The target was a nucleotidyltransferase domain-containing protein from Methanomicrobiales.

Target sequence: MKEPDSLKSISVLTPSVLQVIIRRIVAATNPDKIILFGSYATGKPDKDSDLDLLVIMHSSEPRHRRAPIINRALAGLLIPKDILVYTPEEIEEWKDVPLAFITQVMKTGVVVYDKKQKVSEPGPV

Starting nanobody (VHH) binder, numbered sequentially along the chain: QVQLVESGGGLVQAGGSLRLSCAASGSIGRIIAQGWYRQAPGKERELVAAINLHGITNYADSVKGRFTISRDNAKNTVYLQMNSLKPEDTAVYYCNFITLELDGDYYGLIIYWGKGTPVTVSS

Folding the sequences together gives this model.
């Protein structure tokens, strides 16, 4: 049993773990934004919840080849996580398709890192 | 140090109503979601209702149509209106807040929990 908290069985995510994840992704990829989505962003995390992050960054690689650099940067962190990588151009391409997965993520997610802003209050995308 | 304070629980007859409140005391970071959970004796804690910063709500099937989650952002308070209460709603009800807290240059995620407020629904 690791460190106690009031919800050990529901969350393996601690404040410092998200911070480490963000810092490592930023160092590896210099992204435009990182967006939290999924159960943590909707208020429904349970013990099996993944930490769902969307990384928006420029890349010349096909979408399926973008995650490995991030997964290597996060090596050793055993928290369940699901990392998606989109380019700004792909976000723009899908913006007018309301039922597209990525459009839903942009509408319901929470920005947790933005390269273009001073550290500020998190808010809607 | 932030504490969540629940109020509004108690004993009520079946068919009655209660309104639970949960307010944060102290300086809290950016609230991104709030929820209500309940735990009956001998059972696992279960989600009852949740609301996120976009206003999107989710309810357990067992409470849909009877319970309504709402919030007052100015007061850092979340509410649960419980109507048409049944004996099977008897439990300790816990609120939670999911927050982003600035620590240095990056945000950390913190989940706060209330101490719980008992609700007993008599037949």
């Amino acid at each position: 049993m690791k460190e106690p908290d009031s919800l050990k069985s529901i969350s393996v995510l601690t404040p410092s773990v998200l911070q480490v994840i963000i810092r490592r992704i930023v160092a590896a990829t210099n992204p435009d934004k990182i967006i939290l989505f999924g159960s943590y962003a909707t208020g429904k995390p349970d013990k099996d919840s993944d930490l769902d992050l969307l990384v928006i960054m420029h890349s010349s690689e096909p979408r399926h080849r973008r995650a490995p650099i991030i997964n290597r940067a996060l090596a050793g962190l055993l928290i369940p996580k699901d990392i998606l990588v989109y380019t700004p151009e792909e976000i723009e391409e899908w913006k007018d398709v309301p039922l597209a997965f990525i459009t839903q993520v942009m509408k319901t997610g929470v920005v947790v890192y933005d390269k273009k802003q001073k550290v500020s209050e998190p808010g809607p995308v | 140090q932030v504490q969540l304070v629940e109020s509004g629980g108690g004993l009520v007859q079946a068919g009655g109503s209660l309104r639970l409140s949960c307010a944060a005391s102290g300086s809290i970071g950016r609230i991104i979601a709030q929820g209500w959970y309940r735990q009956a004796p001998g059972k696992e804690r279960e989600l009852v209702a949740a609301i996120n910063l976009h206003g999107i709500t989710n309810y357990a099937d067992s409470v849909k149509g009877r319970f309504t989650i709402s919030r007052d952002n100015a007061k850092n308070t979340v509410y649960l209106q419980m109507n048409s209460l049944k004996p099977e709603d008897t439990a300790v009800y816990y609120c939670n807040f999911i927050t982003l807290e600035l620590d240095g240059d990056y945000y950390g995620l913190i989940i706060y929990w209330g101490k719980g407020t008992p609700v007993t629904v008599s037949s």

All structures and binding outcomes below were computational predictions, and none was measured experimentally.

The first mutant, N52S in the binder's CDR2, greatly improved the modelled interface. The starting design had no reliable placement on the target, whereas the mutant docked with S52 against target T42. The smaller serine probably fitted where asparagine could not. This mutant became the running best.

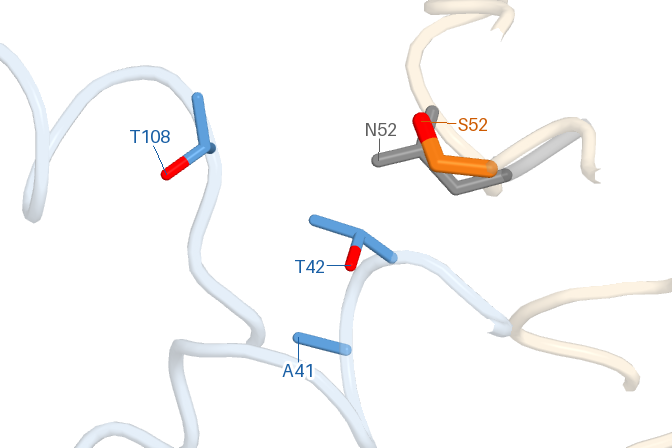
N52S near target A41, T42 and T108, with the old side chain in gray, the new one in orange and target residues in blue. Dashes in these pictures mark polar contacts in a single prediction; the description keeps to bonds found in a majority of the models.

Together, R30L (CDR1), H54S (CDR2) and Y106D (CDR3) were computed to be highly unfavorable and were discarded. Binder R30 had lacked a stable contact, but H54 had hydrogen-bonded to the backbone of target K107 and G109, and binder Y106 had lain against target Q19, I22, R23 and Y113. The mutant could not be placed reliably, perhaps because it lost both rings, although no substitution was isolated.

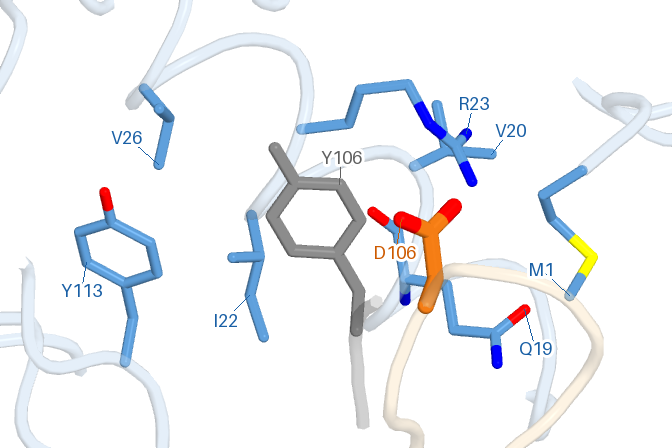
Y106D overlaid on the earlier pose, with target Q19, I22, R23, V26 and Y113.

With L102Y in CDR3, the modelled interface deteriorated, and leucine was retained. It had rested on target V119, whereas tyrosine only grazed target K118. A new salt bridge between binder R30 and target E121 apparently did not make up for the lost hydrophobic contact.

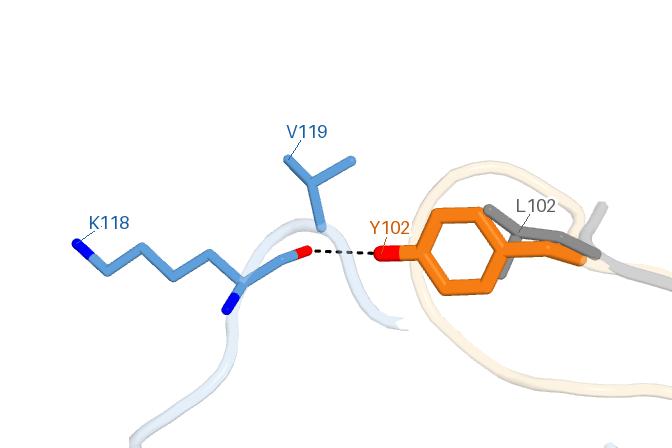
L102Y with target K118 and V119.

L109P, also in CDR3, was computed to be strongly unfavorable and was dropped. Leucine had nestled among target L13, L18 and Y40 and formed a main-chain hydrogen bond with target P15. Proline, which is shorter and lacks an amide hydrogen, probably could not reproduce this fit, and the pose became uncertain.

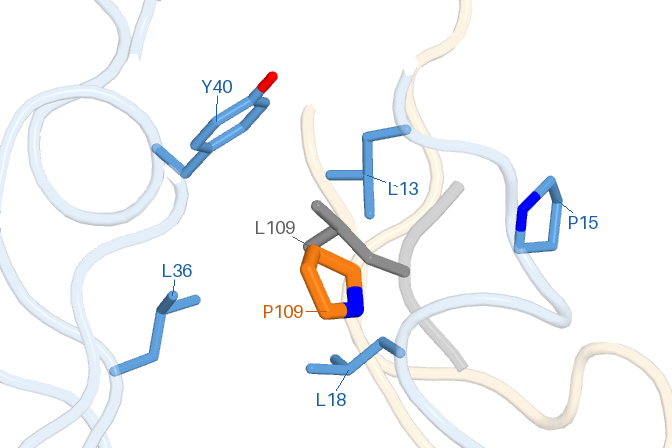
L109P overlaid on the earlier pose, with target L13, P15, L18 and Y40.

Combining I51G and L53V in CDR2 with L100V in CDR3 made the modelled interface deteriorate sharply, so none was kept. Binder I51 and L53 had only brushed target T42 and V110, respectively, while binder L100 had sat on target V112. All three substitutions removed hydrophobic bulk, but their shares in the loss of a reliable pose could not be separated.

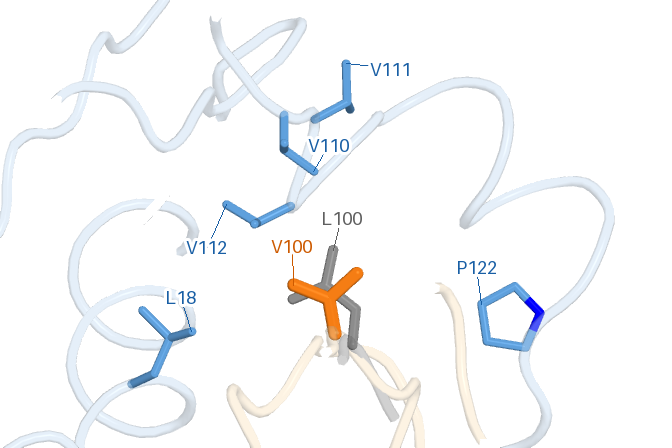
L100V with target L18, V110, V112 and P122.

The L109F mutant was computed to be far less favorable than the running best and was rejected. Phenylalanine preserved hydrophobicity, yet no dependable pose remained. Taken with the proline result, this suggested that the site formed by target L13, L18 and Y40 required leucine's size and shape.

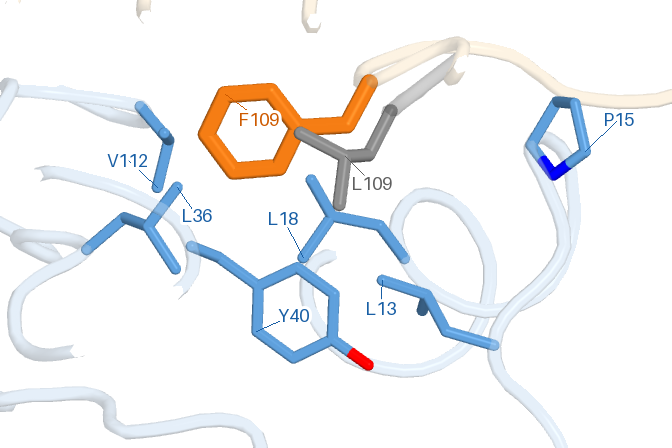
L109F overlaid on the earlier pose, with target L13, L18, L36 and Y40.

Y106F left the modelled interface about as good as before and was not adopted. Phenylalanine kept the contacts with target Q19, I22, R23 and Y113, so the hydroxyl seemed dispensable. The main-chain hydrogen bond to target Q19 disappeared, as did the contact of binder S52 with target T42, while binder R45 and D103 gained contacts with target L7 and Q19, respectively.

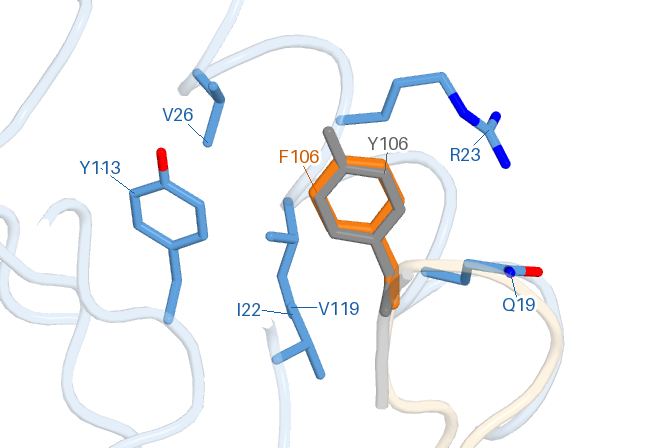
Y106F with target Q19, I22, R23 and Y113.

A33P in CDR1 caused a large deterioration of the modelled interface, and alanine stayed. It had lain at the edge of contact with target Y40 through G43, and the mutant had no trustworthy pose. Such light contacts hardly explained the result, but proline may have distorted the binder's backbone.

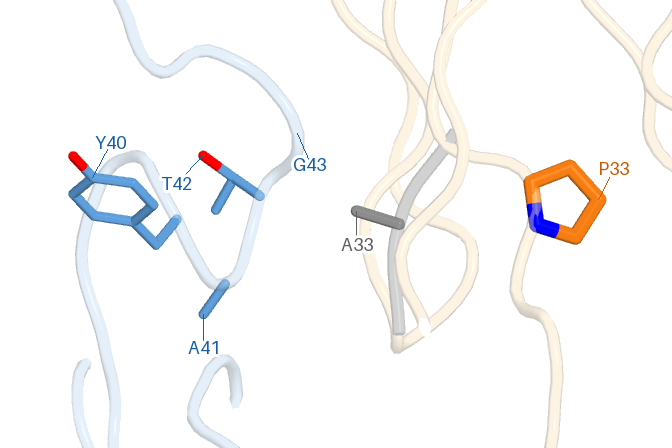
A33P overlaid on the earlier pose, with target Y40, A41, T42 and G43.

N58Q in CDR2 was computed to be unfavorable and was set aside. Asparagine had pressed against target K44, whereas the longer, more flexible glutamine only skimmed target T42 and K44. Binder S52 also lost target T42, and these losses presumably outweighed a salt bridge gained between binder R30 and target E121.

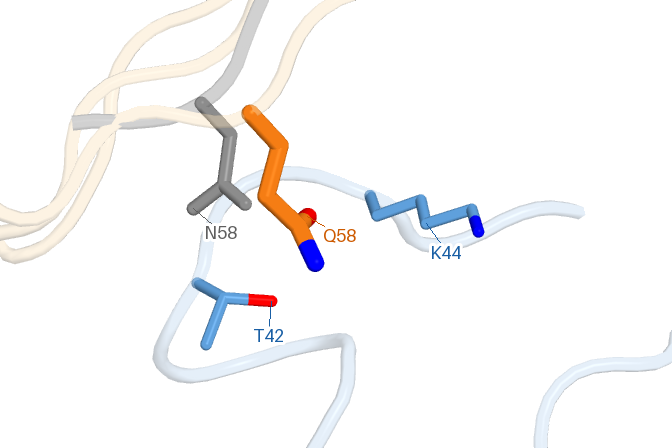
N58Q with target T42 and K44.

The modelled interface improved with N58Y, which joined N52S in the running best. Tyrosine contacted target K44 as asparagine had, so the gain did not come from a new partner. A flat aromatic ring may have given the long lysine side chain a better surface than either amide did.

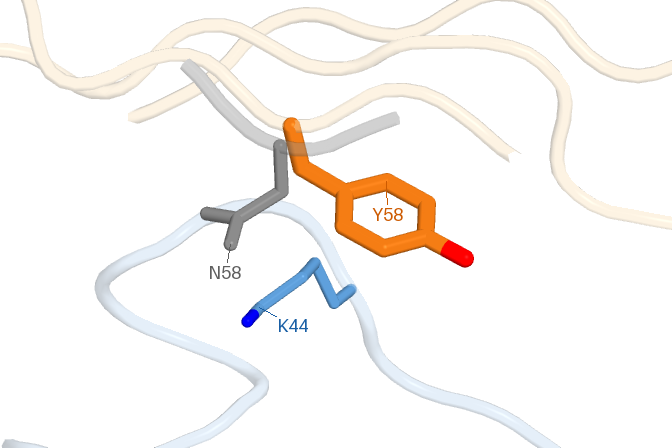
N58Y with target K44.

The mutant carrying R30Y and Q34T in CDR1 and D103L in CDR3 was computed to be favorable and became the running best. Binder R30 had by now reached target P122, and tyrosine covered both P122 and G123. Binder L103 kept aspartate's contact and main-chain hydrogen bond with target Q19 and added target P15, while binder position 34 made no consistent contact in either form. Binder Y107 also gained target S120 and E121. Placing less polar side chains against two prolines plausibly helped, but this mutant alone could not apportion the credit.

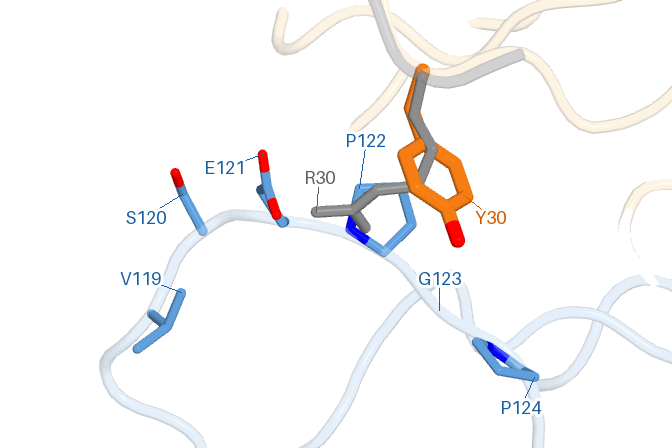
R30Y with target residues V119 through P124.

When Y30I, H54G and L103D were introduced together, the modelled interface deteriorated markedly, and all three were discarded. Binder I30 touched target E121 and P122 but not G123, and binder D103 gave up target P15. Glycine lost everything that binder H54 had provided: hydrogen bonds to the backbone of target K107 and G109, and contacts with target T108 and P124. Nearby, binder S52 left target T42, and binder L53 shifted from target V110 to G123. CDR2 thus appeared to have loosened, although any of the substitutions could have contributed.

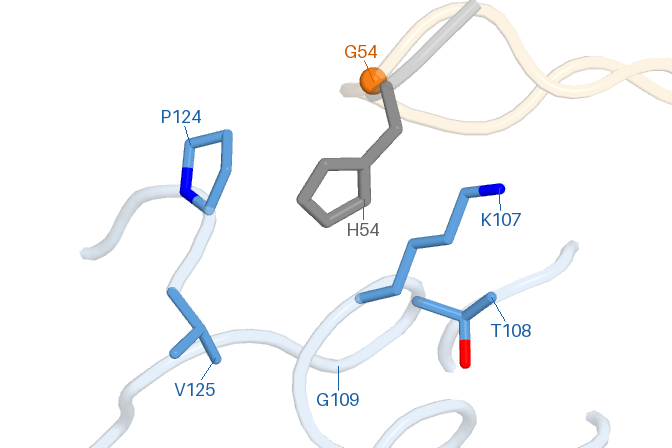
H54G with target K107, T108, G109 and P124.

Y107D in CDR3 was computed to be very unfavorable, left no reliable pose and was rejected. Tyrosine had shared a main-chain hydrogen bond with target Q19 and had lain along target S120, E121 and P122, hydrogen-bonding to the backbone of the first two. Aspartate was probably too short to span these sites, and its charge may have been repelled by target E121.

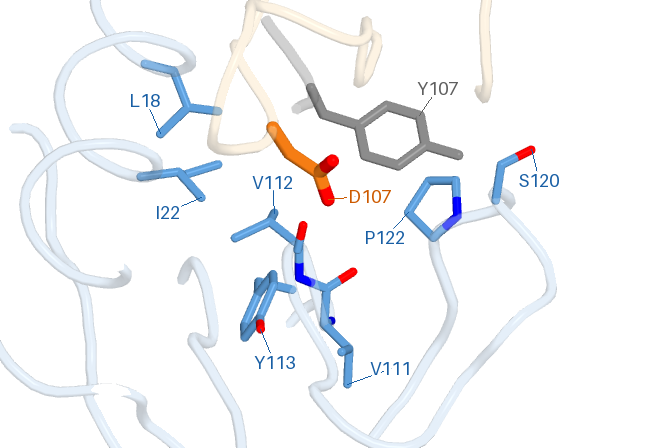
Y107D overlaid on the earlier pose, with target L18, I22, V112, Y113, S120 and P122.

Y58F was computed to be roughly neutral, and the running best kept its tyrosine. Both rings leaned on target K44, which suggested that the earlier gain at this position came from the ring and not the hydroxyl.

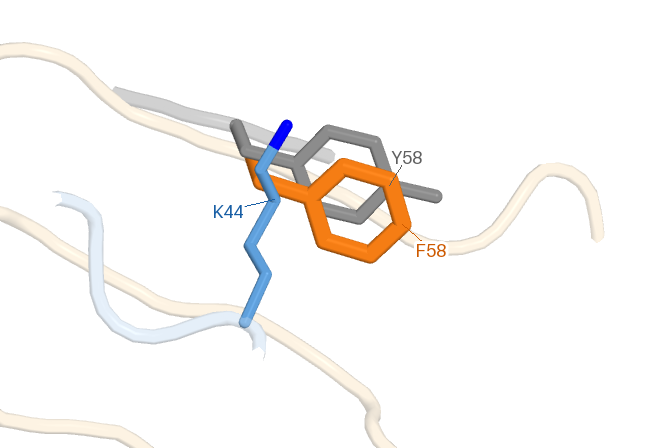
Y58F with target K44.

With Y30D in CDR1 and Y106W and G108P in CDR3, the modelled interface deteriorated severely, and the mutant was dropped. Binder Y30 had covered target P122 and G123, binder Y106 had met target Q19, I22, R23, V26 and Y113, and binder G108 had just reached target P15, L18 and Q19. The new charge, the larger ring or the stiffened backbone could each have explained why no convincing pose was found.

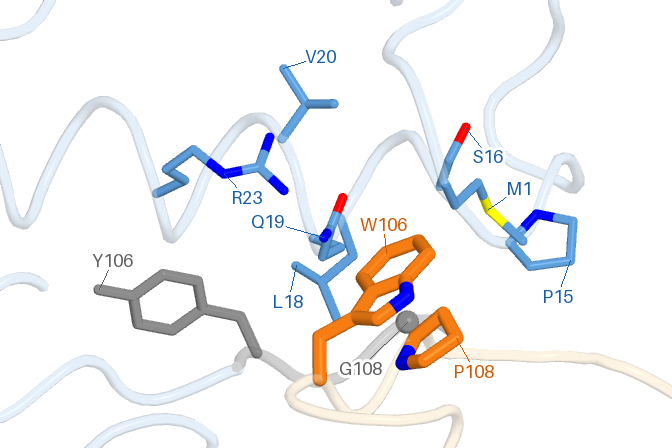
Y106W and G108P overlaid on the earlier pose, with target P15, L18, Q19, V20 and R23.

S52L was computed to be strongly unfavorable, so serine was retained. Serine had fitted against target T42, whereas leucine, like the original asparagine, gave no dependable pose. Since one of these larger residues was nonpolar and the other polar, size was the likely constraint.

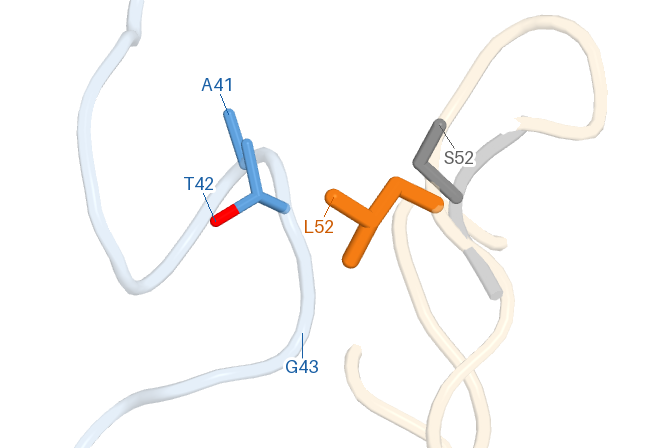
S52L overlaid on the earlier pose, with target A41, T42 and G43.

The reversion Y30R made the modelled interface deteriorate and was not kept. Arginine still touched target P122 but lost G123, and binder Y107 lost its packing against target E121. This single substitution showed that tyrosine contributed in its own right, perhaps by helping to hold the target's C-terminal tail beside CDR3.

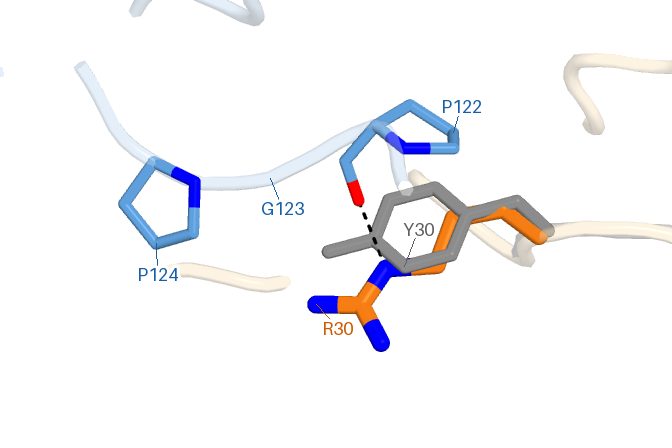
Y30R with target P122, G123 and P124.

The best design overall carried R30Y, Q34T, N52S, N58Y and D103L. Its modelled interface was greatly improved over the start and was predicted with confidence.

Sequence of this design: QVQLVESGGGLVQAGGSLRLSCAASGSIGYIIATGWYRQAPGKERELVAAISLHGITYYADSVKGRFTISRDNAKNTVYLQMNSLKPEDTAVYYCNFITLELLGDYYGLIIYWGKGTPVTVSS

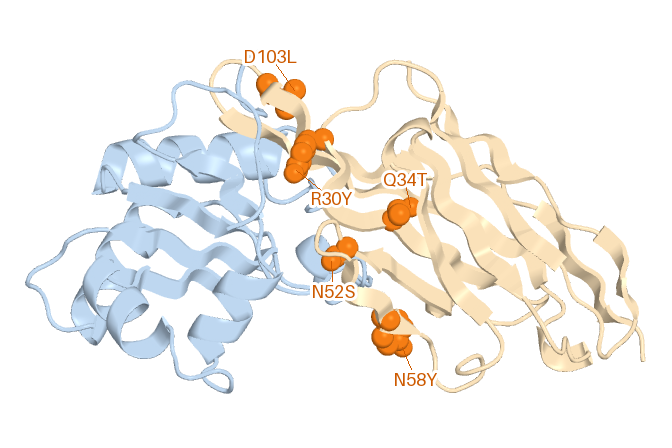
The whole complex, with the target in pale blue, the binder in pale orange and side chains that differ from the start as orange spheres.

Against this target, the predictions favored a CDR3 rich in hydrophobic and aromatic side chains. They favored leucine at binder position 109 against target L18 and Y40, tyrosine or phenylalanine at binder 106 on the helix bearing target Q19, I22 and R23, and tyrosine at binder 107 between target Q19 and the tail. Leucine was preferred to tyrosine at binder 102. In CDR2, they favored a small serine at binder 52 against target T42 and an aromatic ring at binder 58 against target K44. In CDR1, tyrosine at binder 30 covered target P122 and G123 better than arginine did.

Binder H54, which hydrogen-bonded to the target backbone, and binder L100 and L103, which met target V112 and P15, also appeared worth keeping, although they were varied only alongside other substitutions. The predictions disfavored larger side chains at binder 52, glutamine at 58, proline at 33 or 109, phenylalanine at 109 and aspartate at 107.